# Fitting a nanobody to the bacterial protease Prp

The surface that this nanobody covers on Prp, a bacterial ribosomal processing cysteine protease, consists of a helix, a neighbouring strand and their adjoining loops. Hydrophobic side chains lie there alongside polar groups and exposed backbone.

Target sequence: MIKVHLIKKDDQYISLEVVGHANYAEHGQDLVCAAVSAIVIGGFNAFNDSDIKSIELKEGYAFVEVDLNKGQEVLKVLEIQLKTLEESYPKYIKIK

Starting nanobody: EVQLVESGGGLVQAGGSLRLSCVASGITIEGRALAWYRQPPGNERDWVATIFKSYLSYADSVKGRFTVSRDNAKNTLYLQMNSLEPEDTATYYCWDFLSRIWGQGTLVTVSS

In silico complex, binder last:
């Protein structure tokens, strides 16, 4: 199961963390993993460098933290896309 | 078709240096999240380093010794490995986060 942890403070996005199992990669057939990868990589590419406080990417793990008041619209789109995916595939992805 | 081909592995003495290459085809590496992993004999793959845009990150065990870089014109990812230790012995793989494709690997053996 892919777990998404989105942190907000005072109606501002702070960080996004996406965690999945490496098992999806080994089988090469998890459509939800492919969709999440596209959403996350595409979304992370949409940030300006000045938006990002920190970023970490590795297999089965993606994390971004933004500076105060930065990257808000990008993170809003990411939240909407991931929630849309969760509605279709609730067994495979969960957003907290 | 996406392919990643690693090269540059070999036998090196402890304290030595080696530079690995990963040539990509079927994708443009510019703007991609790319990583190096290693699999020690009989063990699971361990994350080594990631490059994404201007961001570089490293596993604690290789910080200060390894440098990840890329040449967009050659569509090639590099791993410069300095101050090699026997514990660095592994098959080294490159990984593309988006396509979820691994290379075939290149073996690095560090002798004491």
């Amino acid at each position: 199961m892919i777990k998404v942890h989105l942190i907000k403070k005072d109606d501002q996005y702070i960080s996004l963390e996406v965690v999945g199992h490496a098992n999806y990669a080994e089988h090469g057939q998890d459509l939800v993993c492919a969709a999440v990868s596209a959403i996350v990589i595409g979304g992370f590419n949409a940030f300006n460098d000045s938006d990002i406080k920190s970023i970490e990417l590795k297999e089965g793990y993606a994390f971004v933290e933004v500076d105060l008041n930065k990257g808000q619209e990008v993170l809003k789109v990411l939240e909407i896309q991931l929630k849309t995916l969760e509605e279709s595939y609730p067994k495979y992805i969960k957003i907290k | 078709e996406v392919q990643l081909v690693e090269s540059g592995g070999g036998l090196v003495q402890a304290g030595g240096s080696l530079r690995l290459s990963c040539v990509a085809s079927g994708i443009t590496i510019e703007g991609r999240a790319l990583a190096w992993y290693r699999q020690p004999p009989g063990n699971e793959r361990d994350w080594v380093a990631t490059i994404f845009k201007s961001y570089l990150s490293y596993a604690d065990s290789v910080k200060g010794r390894f440098t990840v870089s890329r040449d967009n014109a050659k569509n090639t990812l590099y791993l410069q490995m300095n101050s090699l230790e026997p514990e660095d012995t592994a098959t080294y793989y490159c990984w593309d986060f988006l396509s979820r494709i691994w290379g075939q690997g290149t073996l690095v053996t560090v002798s004491s």

Residues are numbered sequentially along each chain, without an antibody numbering scheme. All structures and changes in binding described here are computed, and none is measured. Each variant is built from and compared with the parent, meaning the best design up to that point.

## 1. F52S

Here is the prediction for F52S: binding is sharply down. In the parent, F52 of CDR2 rests against target F44, N45, I55 and L57, bridging helix and strand. With serine, the nanobody can no longer be placed reliably on the target. A small polar side chain probably cannot cover this largely hydrophobic patch.

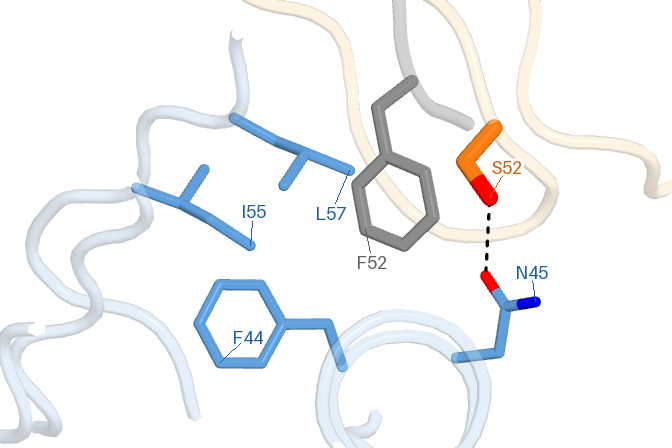
F52S is shown with the old side chain in gray, the new one in orange and target F44, N45, I55 and L57 in blue. Each close-up shows one of several predicted models, with close polar atoms joined by dashes; the text counts only contacts that most of the models share.

## 2. Y55G

Predicted binding after Y55G is worse than that of the parent. This CDR2 tyrosine hydrogen-bonds to the backbone of target D49 and lies against target I52 and I55, whereas glycine only grazes D49. Binder S54 picks up target F47, but binder F52 and K53 lose contacts, suggesting that the side chain also steadies its loop.

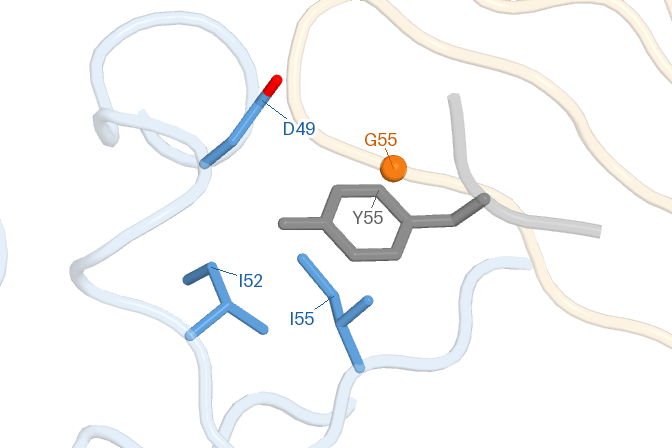
Y55G is shown with target D49, I52 and I55.

## 3. K53G

For the K53G variant, the computed affinity declines. K53 of CDR2 hydrogen-bonds to the backbone of target N45 and F47, while glycine makes no lasting contact. Binder Y55 also loses its bond to target D49. The long lysine plausibly tethers CDR2 near the end of the helix.

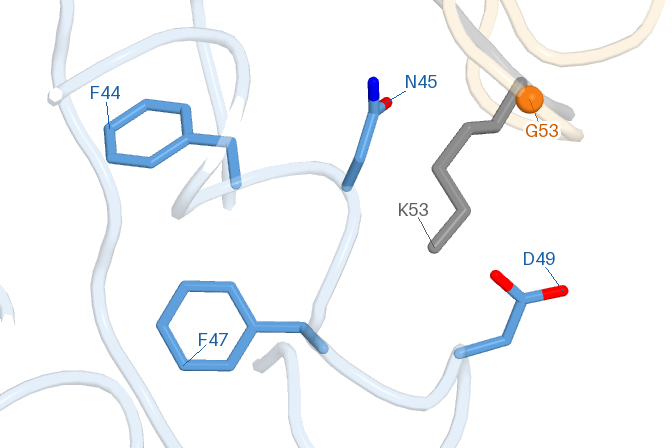
K53G is shown with target F44, N45, F47 and D49.

## 4. S99T

Introduced into CDR3, S99T improves the predicted affinity. Neither serine nor threonine touches the target consistently, so any effect is probably indirect, perhaps through the branched side chain shaping the loop.

Elsewhere, binder A33, W95 and F97 gain contacts with target L57, K58 and V40, respectively. Binder K53 loses its bond to target N45, and binder L98 leaves target I41. This variant becomes the parent.

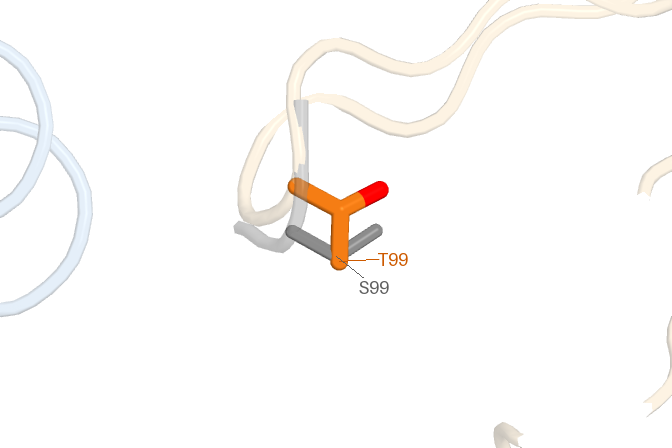
S99T is shown with no target residue close enough to be drawn.

## 5. F52A

With F52A, the forecast is a steep drop in binding. Alanine merely brushes target N45, abandoning the ring's contacts with F44, I55 and L57. Binder K53 also loses its bond to target F47 and a salt bridge with target D49. Since nonpolar alanine fares poorly just as serine does, the missing bulk is a likely cause.

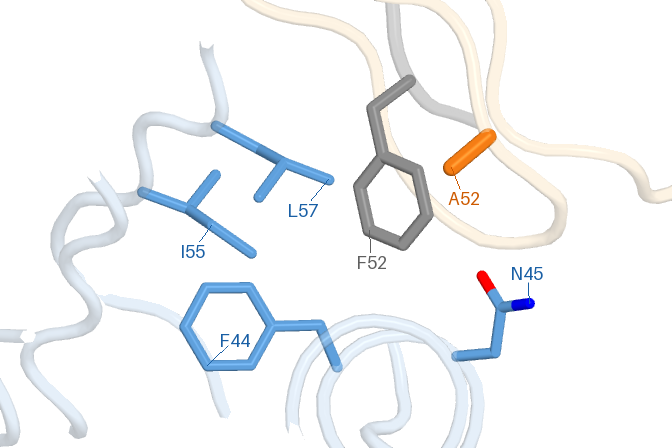
F52A is shown with target F44, N45, I55 and L57.

## 6. T50M

After T50M, modelled binding is weaker than the parent's. T50 of CDR2 both touches target L57 and hydrogen-bonds to its backbone. Methionine keeps the touch but has no hydroxyl for the bond, and binder A33 loses L57 too. The strand edge appears to suit a short polar partner.

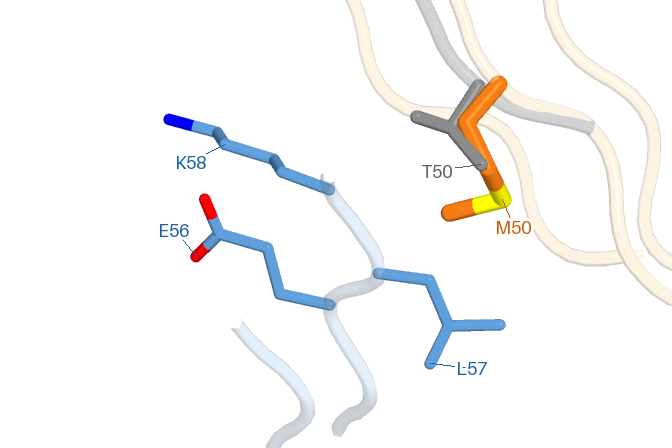
T50M is shown with target E56, L57 and K58.

## 7. A33D and F97Q

For the variant combining A33D and F97Q, the predicted affinity holds roughly steady. In CDR1, position 33 trades target L57 for I41. In CDR3, F97 spans target S37, V40, I41, L57, K58 and A62, whereas glutamine keeps I41 and hydrogen-bonds to S37.

Binder Y37 and T50 lose their bonds to the target backbone, while binder S57 gains one to target L57. Gains and losses may cancel, and the parent is retained.

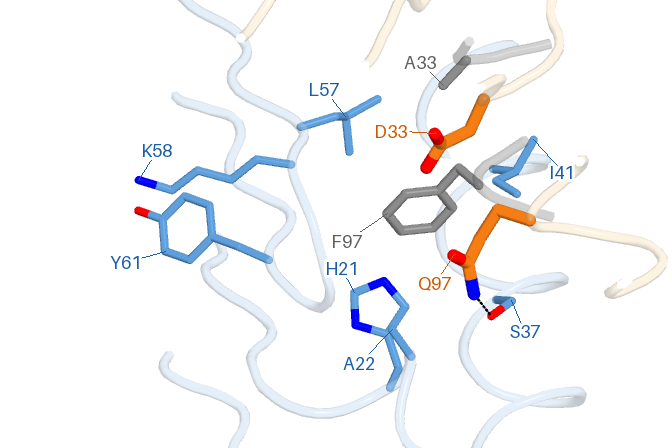
A33D and F97Q are shown with nearby target residues, including S37, I41, L57 and K58.

## 8. A33D

Introduced alone, A33D compromises the computed affinity. Aspartate gives up alanine's contact with target L57 and hydrogen-bonds to target N45, while binder G31 loses its own bond to N45. A charge may sit poorly beside the hydrophobic L57 and I41. The comparison with variant 7 suggests that F97Q compensates when D33 is present, though it is never tested by itself.

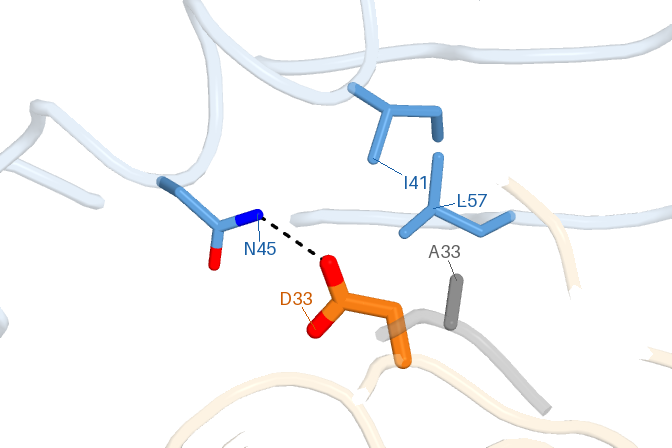
A33D is shown with target I41, N45 and L57.

## 9. F52M

The computed call for F52M is that binding is down. Methionine holds on to target F44 but loses N45, I55 and L57. The setback is smaller than with serine or alanine, which fits the idea that hydrophobic bulk helps and that a broad, rigid ring covers this patch best.

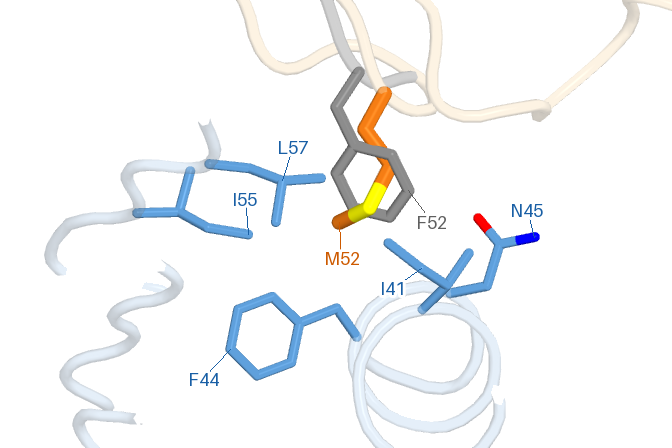
F52M is shown with target I41, F44, N45, I55 and L57.

## 10. F97I

Predicted binding after F97I falls below that of the parent. Isoleucine still meets target I41 and L57 but no longer reaches S37, V40, K58 or A62. It seems to offer neither the reach of phenylalanine nor the hydrogen bond that glutamine makes to S37.

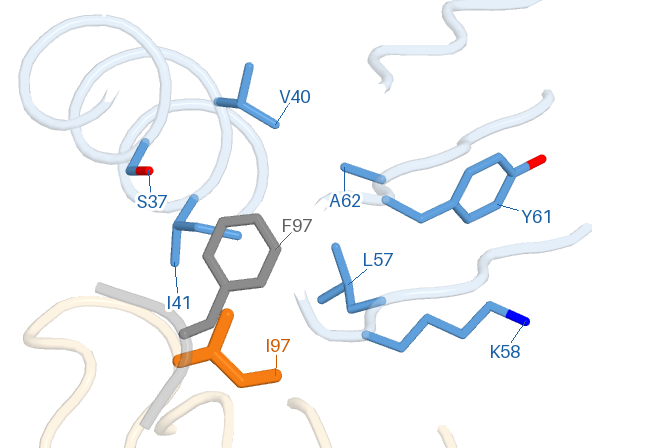
F97I is shown with target S37, V40, I41, L57, K58, Y61 and A62.

## 11. A33I and T50D

For the variant carrying A33I and T50D, the expected affinity declines sharply. Binder I33 keeps target L57 and adds I41, but binder D50 loses threonine's backbone bond and only skims target L57 and K58. Binder F97 also slips off target V40 and A62. Crowding at position 33 or an unsatisfied charge at position 50 could be responsible, and the pair cannot separate them.

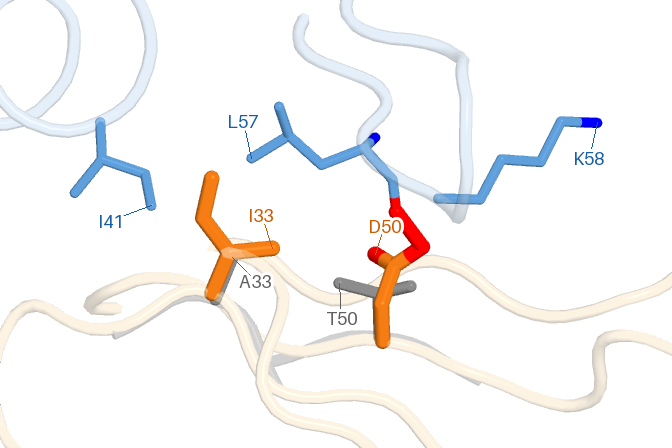
A33I and T50D are shown with target I41, L57 and K58.

## 12. T50W and F52E

Introduced together, T50W and F52E severely compromise the predicted affinity. No dependable binding arrangement emerges, so the new contacts are unknown. Tryptophan puts a bulky ring where threonine bonds to target L57, and glutamate puts a charge where phenylalanine covers target F44, I55 and L57. Either could be disruptive.

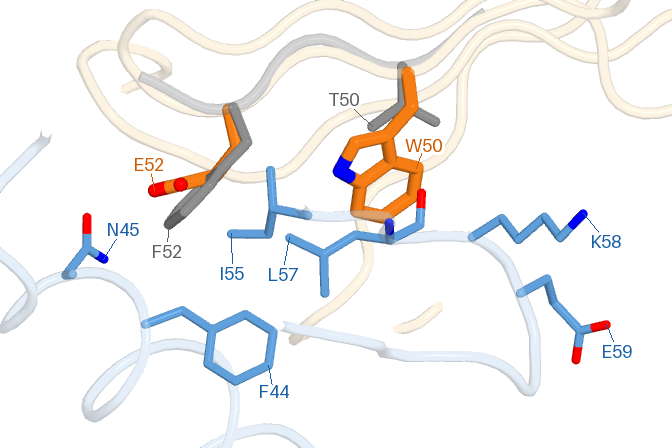
T50W and F52E are laid onto the parent's pose, with target F44, N45, I55, L57, K58 and E59.

## 13. Y55F

Here is the prediction for Y55F: binding is up. Removing the hydroxyl costs the bond to the backbone of target D49, but the ring lies against D49 and keeps target I52 and I55. Binder K53 gains bonds to the backbone of target F44 and N45. Taken with Y55G, this suggests that the ring is the useful part of tyrosine here. The new parent carries S99T and Y55F.

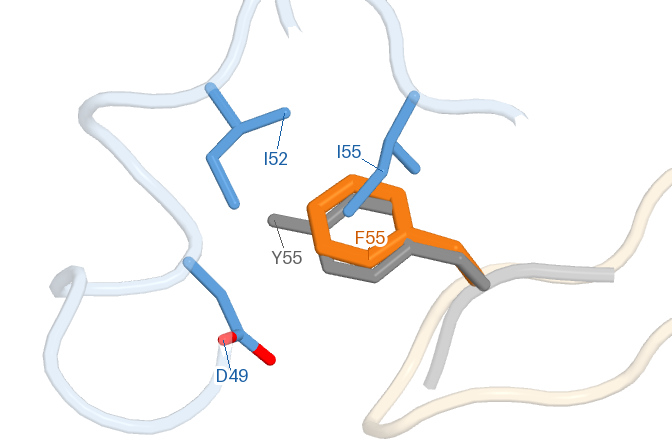
Y55F is shown with target D49, I52 and I55.

## 14. G31L and R32D

With G31L and R32D in CDR1, modelled binding is better than the parent's. Leucine preserves glycine's backbone hydrogen bond to target N45 and adds side-chain contact with it. Binder R32 has no steady partner, and aspartate only grazes target I41.

Binder F52 gains target I41, although binder K53 loses some contacts. A closer fit along the helix may explain the gain, but neither replacement can be credited alone. Both are carried forward.

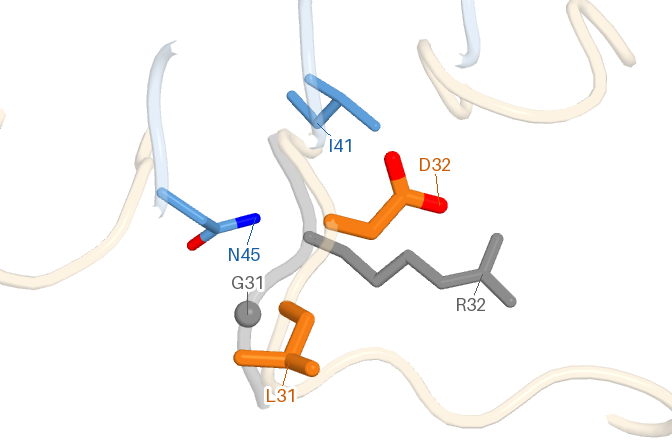
G31L and R32D are shown with target I41 and N45.

## 15. A33H

For the A33H variant, the predicted affinity falls steeply. Histidine keeps alanine's contact with target L57 and adds a hydrogen bond to its backbone, while binder T50 stops resting against L57. These changes hardly explain so large a drop, though the ring may crowd a space suited to a methyl group. An extra hydrogen bond does not guarantee a better design.

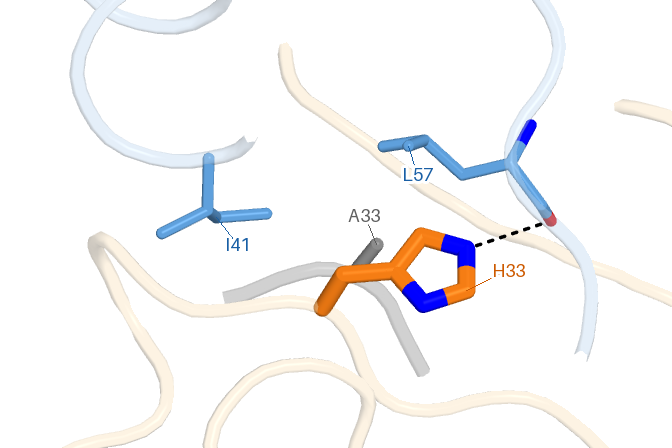
A33H is shown with target I41 and L57.

## 16. L31I and F55L

Introduced as a pair, L31I and F55L lower the computed affinity. Binder I31 keeps the backbone bond to target N45 but loses the side-chain contact. Binder L55 retains target I52 and I55 but not D49. Both replacements stay hydrophobic, so shape is the likely issue, although their shares of the loss are unknown.

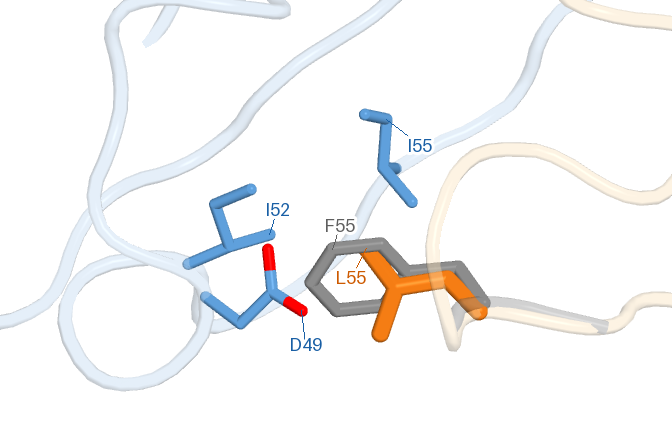
L31I and F55L are shown with target D49, I52 and I55.

## The resulting design

The best design is variant 14, which carries G31L, R32D, Y55F and S99T. It is predicted to bind far better than the starting nanobody, and its interface is modelled with confidence.

Final nanobody: EVQLVESGGGLVQAGGSLRLSCVASGITIELDALAWYRQPPGNERDWVATIFKSFLSYADSVKGRFTVSRDNAKNTLYLQMNSLEPEDTATYYCWDFLTRIWGQGTLVTVSS

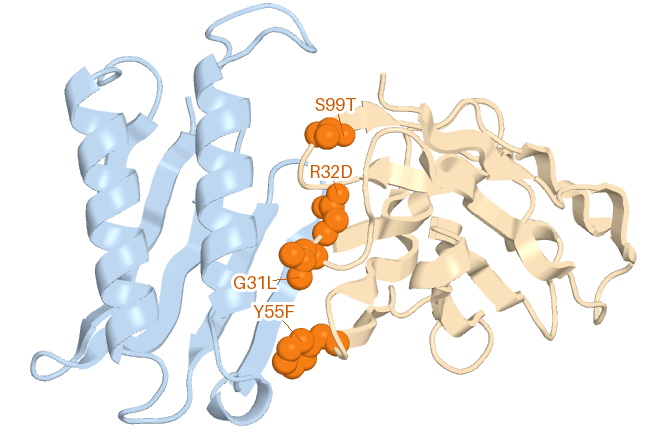
The final complex is shown with the target in pale blue, the binder in pale orange and the side chains that differ from the start as orange spheres.

## What Prp wants from a binder

The predictions favor aromatic rings across the hydrophobic surface between helix and strand. Binder F52 covers target I41, F44, N45, I55 and L57, and no tested substitute matches it. Binder F55 meets target D49, I52 and I55 and needs no hydroxyl. Binder F97 reaches from target S37, V40 and I41 to L57 and A62, although glutamine is tolerated there alongside D33.

Around these rings, the predictions favor polar partners for the target backbone: a short hydroxyl-bearing side chain at binder position 50 for target L57, and lysine at 53 for target N45 and F47, with a salt bridge to D49. Binder Y37, W47 and W95 line target K58 and E59 but are not varied. Leucine at binder position 31 with aspartate at 32 is favored as a pair, and threonine at 99 appears to help indirectly.

The modelled outcomes argue against shrinking binder position 52, placing glycine at 53 or 55, giving up threonine's hydrogen bond at 50, or putting a larger or charged side chain in place of the small A33.